Biochemist: The target is a bacterial HMA domain-containing protein: MQPISKYIIFFMMFSGLAFGQSVNINGQKVDVGQEDLVFQVKGLVCSFCAHGLQKGLSKLKFVDKKKYTKGIHTDINHQYVVVGLKKGEEINVDDAIDVITDAGYEVSKFYTNPSGSELKVTERKKDAK

The starting minibinder is: DEERYRRYRKEFYRRIIRILYMIMQILDRMGQRIIREIEKEGESERSRREKERVKDIFWIIFRILRRIILFLEREID

In silico complex, binder last:
């Protein structure tokens, strides 16, 4: 019994540190890694809209184009965008939000995992009219 | 009476938004059909560039429609 309890304690500690953090976005579990920036984009439901966002976001300096598709993954079924981040590069979330809002969308929430072990959720309010 | 007018305006805007989403869905299906027709020509650099140009054109159209939808959605709130 002693070896089993040792493994249970180790597994619980390891699980908290080793497993990625995830969030449920419109019914899908989305993993958020330390080098991911995930946007929940209300109204992102067409393939050509996703194409335009991908091109615009891929141009940002802090985007690692080797990740996903030219740095960006879009999901029009669950209305989210994942931005692959360069390691060690300063991230300008406002620049990414500007690309998304310039396309005619609102960012309701975005997610980061800067520590690698704790999900950070930021909710945005709609712009004042 | 004030609440009635506000409710009527919101319902009218919701109807317009619904129509705009329907138009976007029709255009999205049309654009995908055009892409599939280009793909029947085979895989070439010309075919790839043609597909990219079609995607860019539809992106411009959808960007305009999305901005109108966003404006109307803000008017409801």
């Amino acid at each position: 019994m002693q070896p089993i309890s040792k493994y249970i304690i180790f597994f619980m500690m390891f699980s908290g540190l080793a497993f990625g953090q995830s969030v449920n976005i419109n019914g899908q579990k989305v993993d958020v890694g330390q080098e991911d920036l995930v946007f929940q984009v209300k109204g992102l439901v067409c393939s050509f809209c996703a194409h335009g966002l991908q091109k615009g976001l891929s141009k940002l300096k802090f985007v690692d184009k080797k990740k996903y598709t030219k740095g960006i993954h879009t999901d029009i079924n669950h209305q989210y965008v994942v931005v692959g981040l360069k390691k060690g590069e300063e991230i300008n979330v406002d620049d990414a939000i500007d690309v998304i809002t310039d396309a005619g969308y609102e960012v309701s929430k975005f997610y980061t995992n800067p520590s690698g072990s704790e999900l950070k959720v930021t909710e945005r309010k709609k712009d004042a009219k | 009476d004030e609440e009635r007018y506000r409710r009527y305006r919101k319902e009218f805007y919701r109807r317009i938004i619904r129509i705009l989403y329907m138009i976007m869905q029709i255009l999205d299906r049309m654009g995908q059909r055009i892409i599939r027709e280009i793909e029947k020509e085979g895989e070439s650099e010309r075919s790839r560039r043609e597909k990219e140009r079609v995607k860019d054109i539809f992106w411009i159209i959808f960007r305009i429609l999305r901005r109108i939808i966003l404006f109307l959605e803000r008017e409801i709130d």

Structural biologist: All structures and binding changes here are computed, from a model's assessment of each variant's interface, rather than measured.

Biochemist: What does the first trial, D28I in the binder's first helix, do?

Structural biologist: It is predicted to boost binding, and becomes the incumbent. The aspartate hydrogen-bonds to target S47 and lies against C46 and F48; isoleucine keeps only C46. Binder Q32 also loses its bond to S47. A nonpolar side chain may suit this spot beside cysteine and phenylalanine well enough to offset those losses.

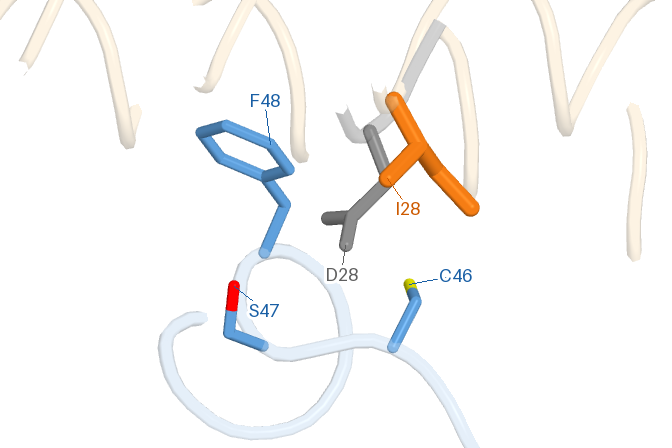
Binder D28I near target C46, S47 and F48, with the old side chain gray, the new orange and target residues blue. Here and below, any dashes link polar atoms that lie close in one sampled model; the text goes by what most predictions agree on, which may be fewer bonds.

Biochemist: How about Q32M with W59S and F62I, both in the second helix?

Structural biologist: The set is computed to be unfavorable. Methionine gains contact with target F48, but serine loses the tryptophan's packing against C49, G52 and A103, and isoleucine only grazes F48 and C49. The smaller residues probably leave this patch poorly covered.

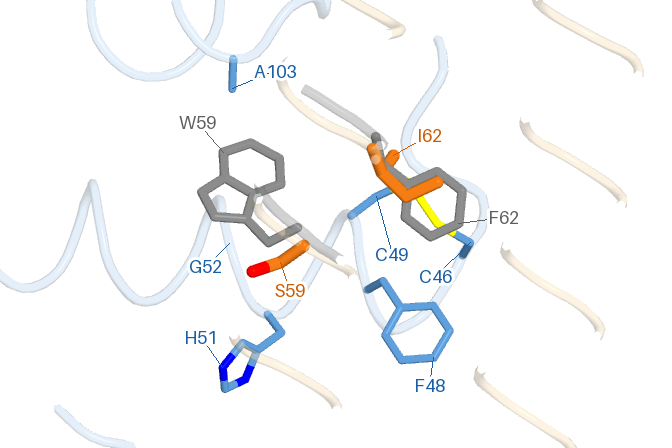
W59S and F62I with target F48, C49, G52 and A103.

Biochemist: And G31Q, F62L, R63N and R67M?

Structural biologist: They are predicted to diminish binding sharply, leaving no reliable placement for the binder. In the incumbent, G31 and F62 neighbor target F48, and both arginines hydrogen-bond to the backbone of target D102. Any of these replacements could be responsible.

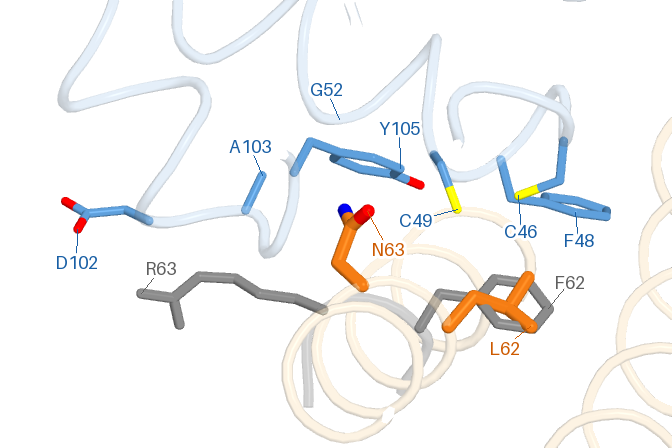
F62L and R63N laid onto the earlier design's pose, near target F48, C49 and D102.

Biochemist: What comes of K55R, R66K, R67H and D77T?

Structural biologist: This trial is computed to be unfavorable, with an uncertain pose. Binder K55 normally rests against target F48 and H51, while D77 has no lasting partner. R66 and R67 bond to the backbone at target G104 and D102, which lysine and histidine may reach less well.

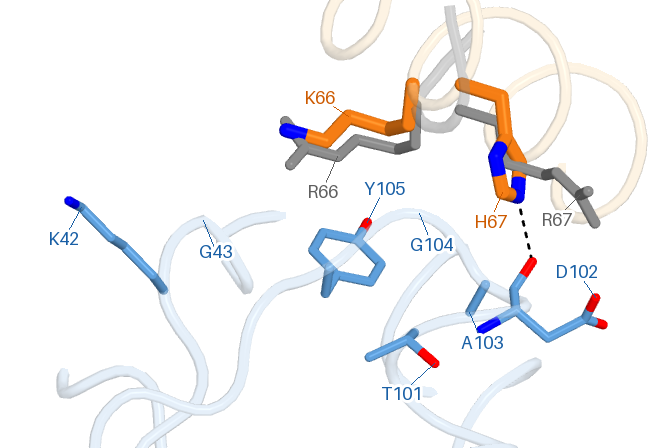
R66K and R67H near target D102, G104 and Y105.

Biochemist: Suppose the replacements are E52I and R67P?

Structural biologist: They are predicted to diminish binding greatly, and the model cannot settle on a complex. Isoleucine cannot form the glutamate's salt bridge with target K55. Proline removes the side chain that bonds to target D102 and may also distort the helix.

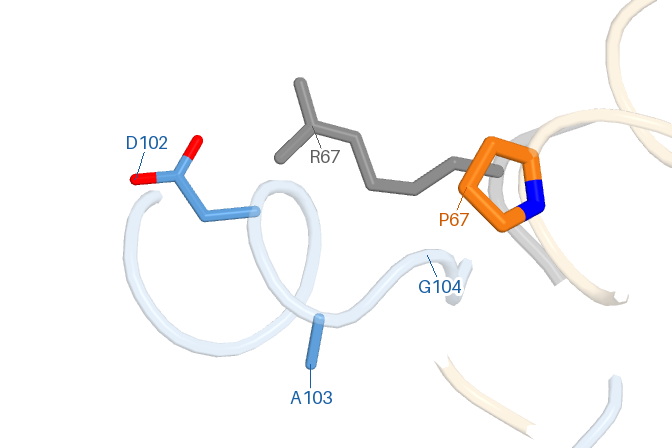
R67P beside target D102, A103 and G104.

Biochemist: What about G31N with Q32M?

Structural biologist: The pair is computed to be strongly unfavorable, with no dependable pose. Both original residues just brush target F48. Since an earlier variant with Q32M still docks, I suspect that asparagine crowds the space glycine leaves open.

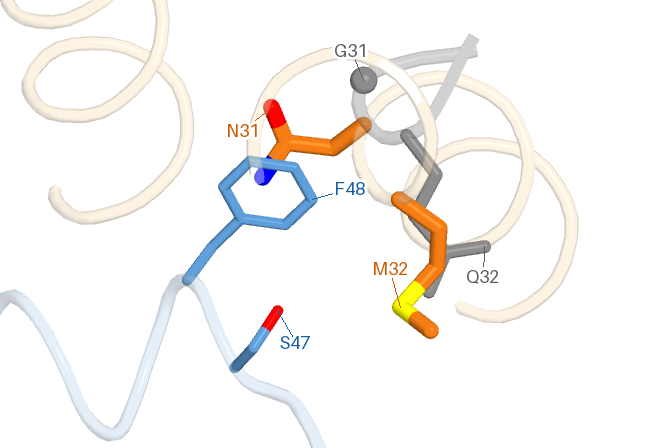
G31N and Q32M laid onto the earlier design's pose, beside target S47 and F48.

Biochemist: How do R9M, K55Y and W59F fare?

Structural biologist: Together they are predicted to diminish binding. Position 9 stays off the interface. Tyrosine adds hydrogen bonds to the backbone of target F48 and G52, but phenylalanine loses the tryptophan's contact with C49 and A103, and binder D56 releases target H51. Those losses may outweigh the new bonds.

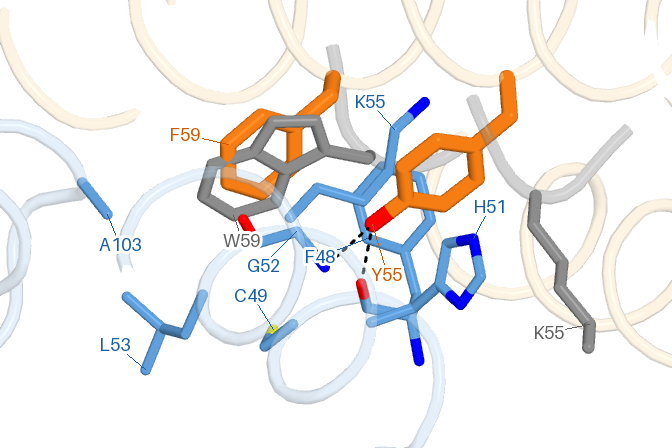
K55Y and W59F among target F48, C49, H51, G52 and A103.

Biochemist: And I35L with E52K?

Structural biologist: That is computed to be unfavorable, and the docking is unresolved. Leucine reshapes a side chain that rests on target F48. The charge reversal replaces a salt bridge to target K55 with a likely repulsion.

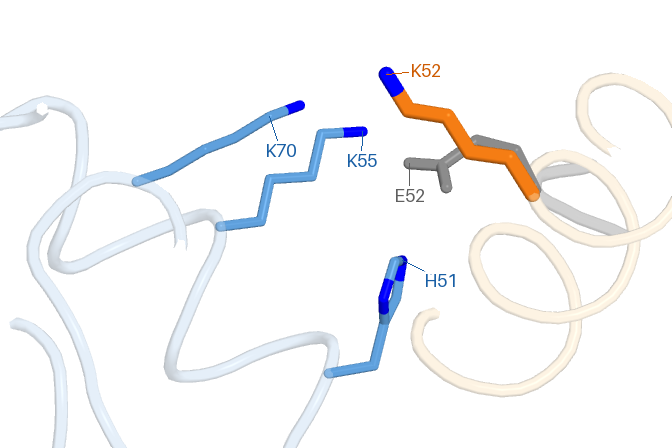
E52K near target H51 and K55.

Biochemist: What happens with K55Y and W59Y?

Structural biologist: This pair is predicted to boost binding substantially, making a new incumbent. Y55 keeps the lysine's contacts with target F48 and H51 and adds S47, while Y59 preserves the tryptophan's with C49, G52 and A103. Binder E52 takes over from D56 in bonding to H51. Plausibly, the ring at 55 broadens coverage while 59 holds its ground, though neither replacement appears alone.

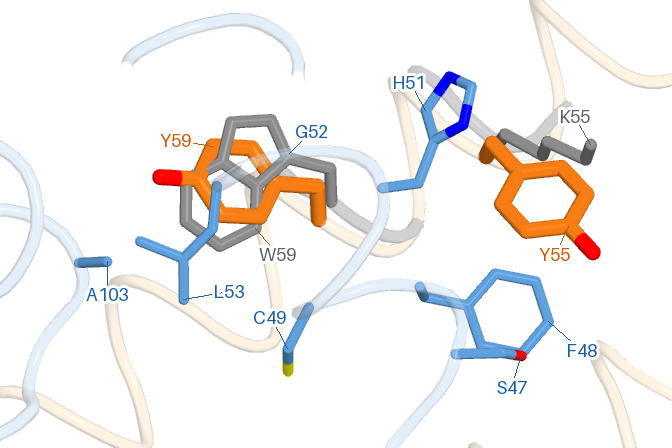
K55Y and W59Y with target S47, F48, C49, H51, G52 and A103.

Biochemist: From there, what do Q32E, I57E, I60L and F62L do?

Structural biologist: They are computed to be favorable and are carried forward. E32 sits more closely against target F48 than glutamine does, and L62 retains F48 and C49 but gives up C46. Binder Y59 now meets F48, and the bond to H51 returns from E52 to D56. Positions 57 and 60 have no regular target contact. A snugger fit around F48 may explain the gain.

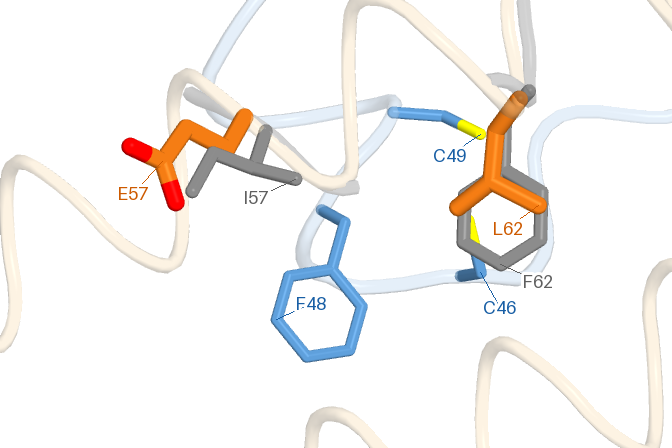
F62L and I57E, shown with target C46, F48 and C49.

Biochemist: How does I35K with Y55L turn out?

Structural biologist: It is predicted to diminish binding severely, and no trustworthy pose emerges. Both positions border target F48. Lysine brings charge to a nonpolar contact, and leucine removes the ring spanning S47, F48 and H51, so either could be costly.

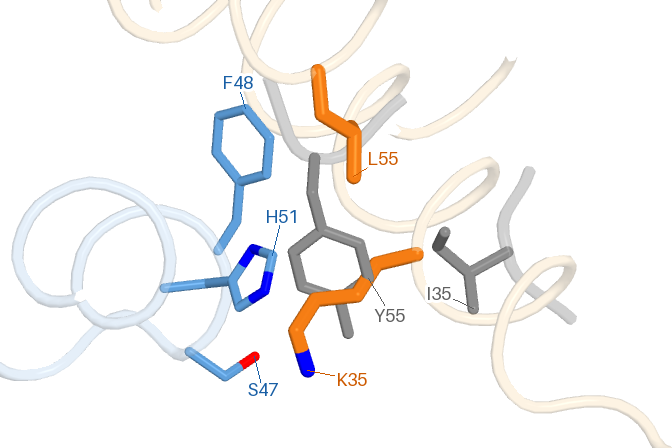
Y55L and I35K near target S47, F48 and H51.

Biochemist: And I64G alone?

Structural biologist: It is computed to be neutral, so the incumbent stays. Neither residue engages the target, which may be why even glycine, usually poor in a helix, is tolerated.

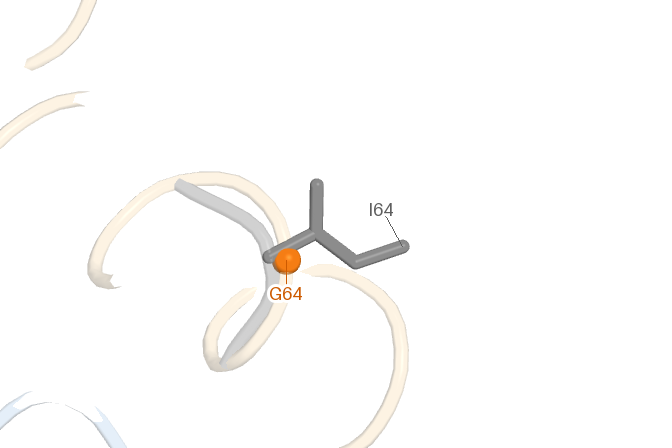
I64G, with no target residue close enough to draw.

Biochemist: What about G31L, L62V, R67F and R74K?

Structural biologist: These are computed to be highly unfavorable, leaving the binder's position in doubt. Leucine adds bulk near target F48, and valine shortens the side chain covering F48 and C49. Phenylalanine cannot keep R67's salt bridge with target D102, and lysine may alter R74's with E106. Their effects cannot be separated.

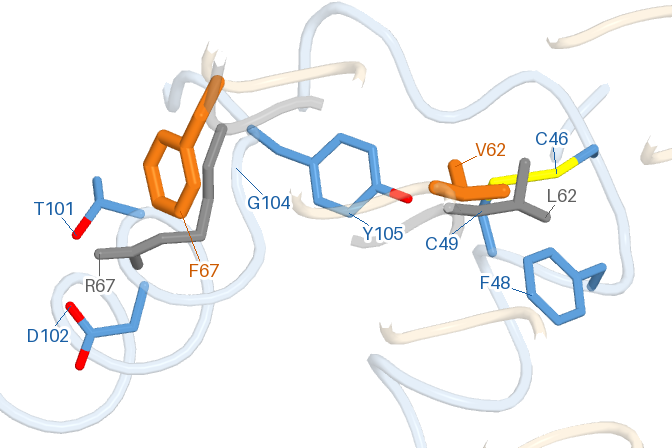
L62V and R67F with target F48, C49 and D102.

Biochemist: And G31F, D56A and L62V?

Structural biologist: They are predicted to diminish binding drastically, again without a credible pose. Alanine cannot make D56's hydrogen bond to target H51 or its salt bridge with target K55. The other replacements may crowd F48 from position 31 and uncover it at 62.

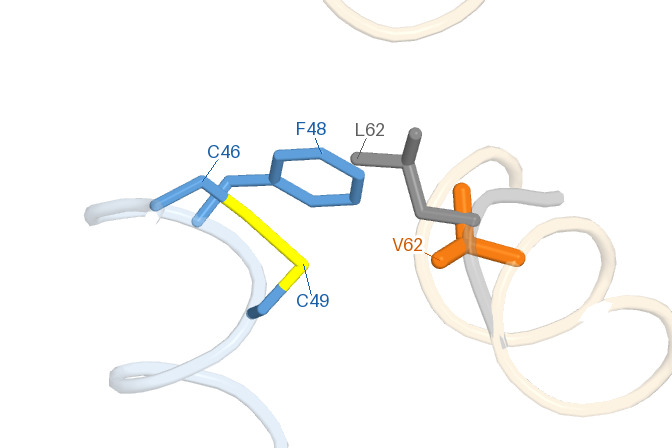
L62V beside target C46, F48 and C49.

Biochemist: What do Y21E and Y59F do?

Structural biologist: They are predicted to leave binding about the same and are not kept. Position 21 lies off the interface. F59 keeps the tyrosine's contacts with target F48, C49 and G52 and adds A103, suggesting that the hydroxyl is dispensable here.

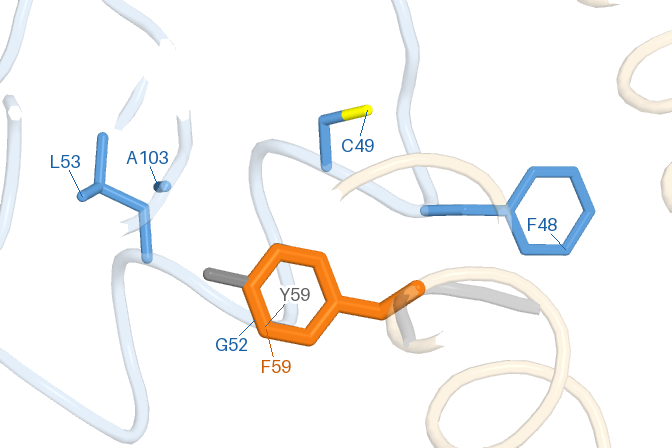
Y59F with target F48, C49, G52 and A103.

Biochemist: How about I26E, in the first helix?

Structural biologist: That is computed to be neutral, and the incumbent stands. Neither side chain has a steady target partner, so the added charge presumably goes unfelt at the interface.

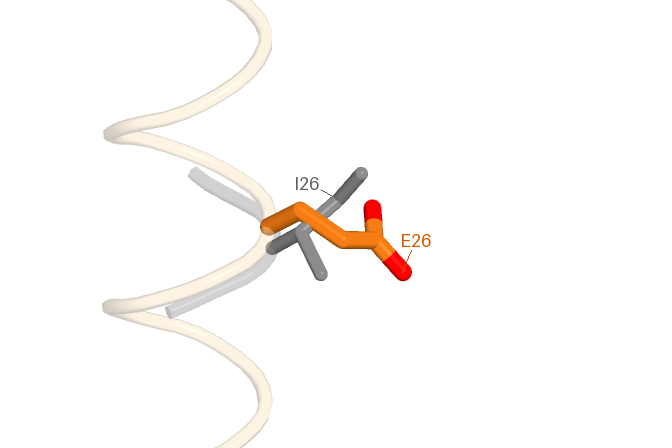
I26E, with no target residue near enough to show.

Biochemist: What follows from R6E, L27I and L65F?

Structural biologist: The trio is predicted to boost binding and becomes the incumbent. None holds a contact with the target before or after, though binder L70 newly reaches target Y105. The helices may settle differently, but the contacts do not really explain the gain.

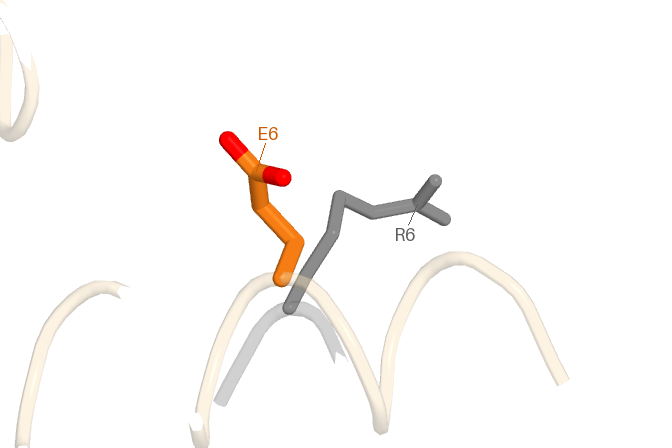
R6E, with no target residue within drawing range.

Biochemist: And D77N, at the binder's C-terminus?

Structural biologist: It is predicted to make little difference and is dropped. Aspartate has no persistent contact, and asparagine merely skims target K126, probably too lightly to matter.

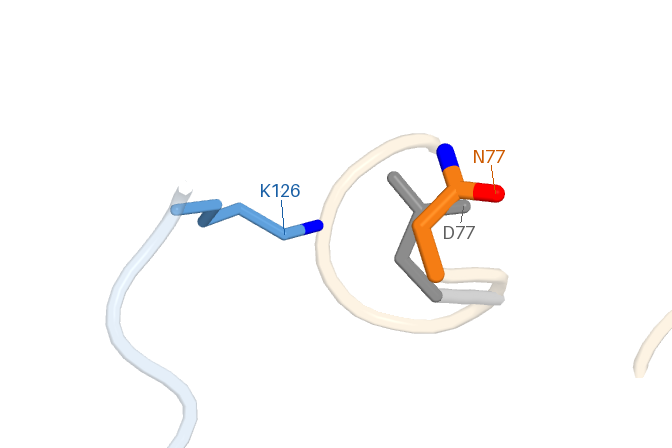
D77N near target K126.

Biochemist: What about Y59F with L70F?

Structural biologist: The combination is computed to be unfavorable. F59 trades target F48 for A103, F70 moves from G104 and Y105 to E106, and binder R63 loses its bond to the D102 backbone. Y59F is tolerated alongside Y21E, so I suspect the larger ring at 70, although the backgrounds differ.

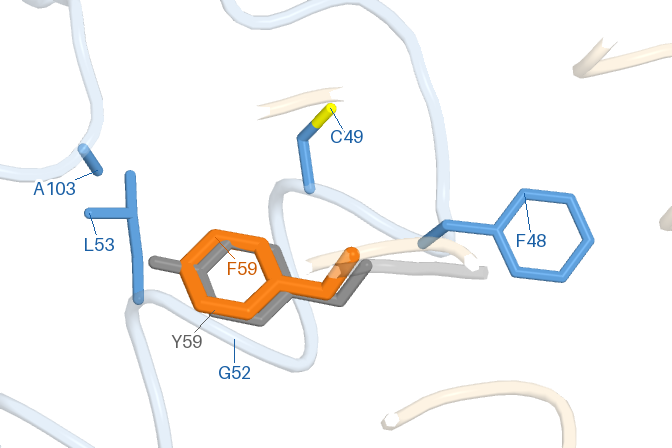
Y59F beside target F48, C49, G52 and A103.

Biochemist: Which design is best overall?

Structural biologist: The one carrying R6E, L27I, D28I, Q32E, K55Y, I57E, W59Y, I60L, F62L and L65F. It has a confidently modelled interface and is predicted to bind far better than the start: DEERYERYRKEFYRRIIRILYMIMQIIIRMGERIIREIEKEGESERSRREKERVYDEFYLILRIFRRIILFLEREID

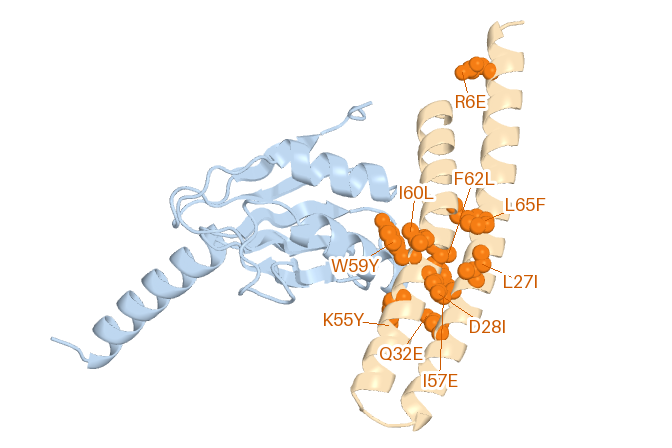
The final complex, with the target pale blue, the binder pale orange and side chains that differ from the start as orange spheres.

Biochemist: So what does this target want from a binder?

Structural biologist: The predictions favor enclosing target F48 and its neighbors with largely nonpolar side chains: binder I28, I35 and L62, and aromatic rings at 55, 58 and 59, with E32 alongside. Nearby, they favor acidic residues at binder 52 and 56, facing target H51 and K55. Farther along, binder arginines 63, 66 and 67 bond to the backbone at target D102 and G104, L70 covers G104 and Y105, and R74 pairs with E106.

Every variant that replaces binder G31 or R67 loses a reliable pose. The predictions also discourage serine at 59, valine or isoleucine at 62, lysine at 35, leucine at 55, phenylalanine at 70 and removing either acid at 52 or 56. All these warnings come from combined replacements, so each is an inference.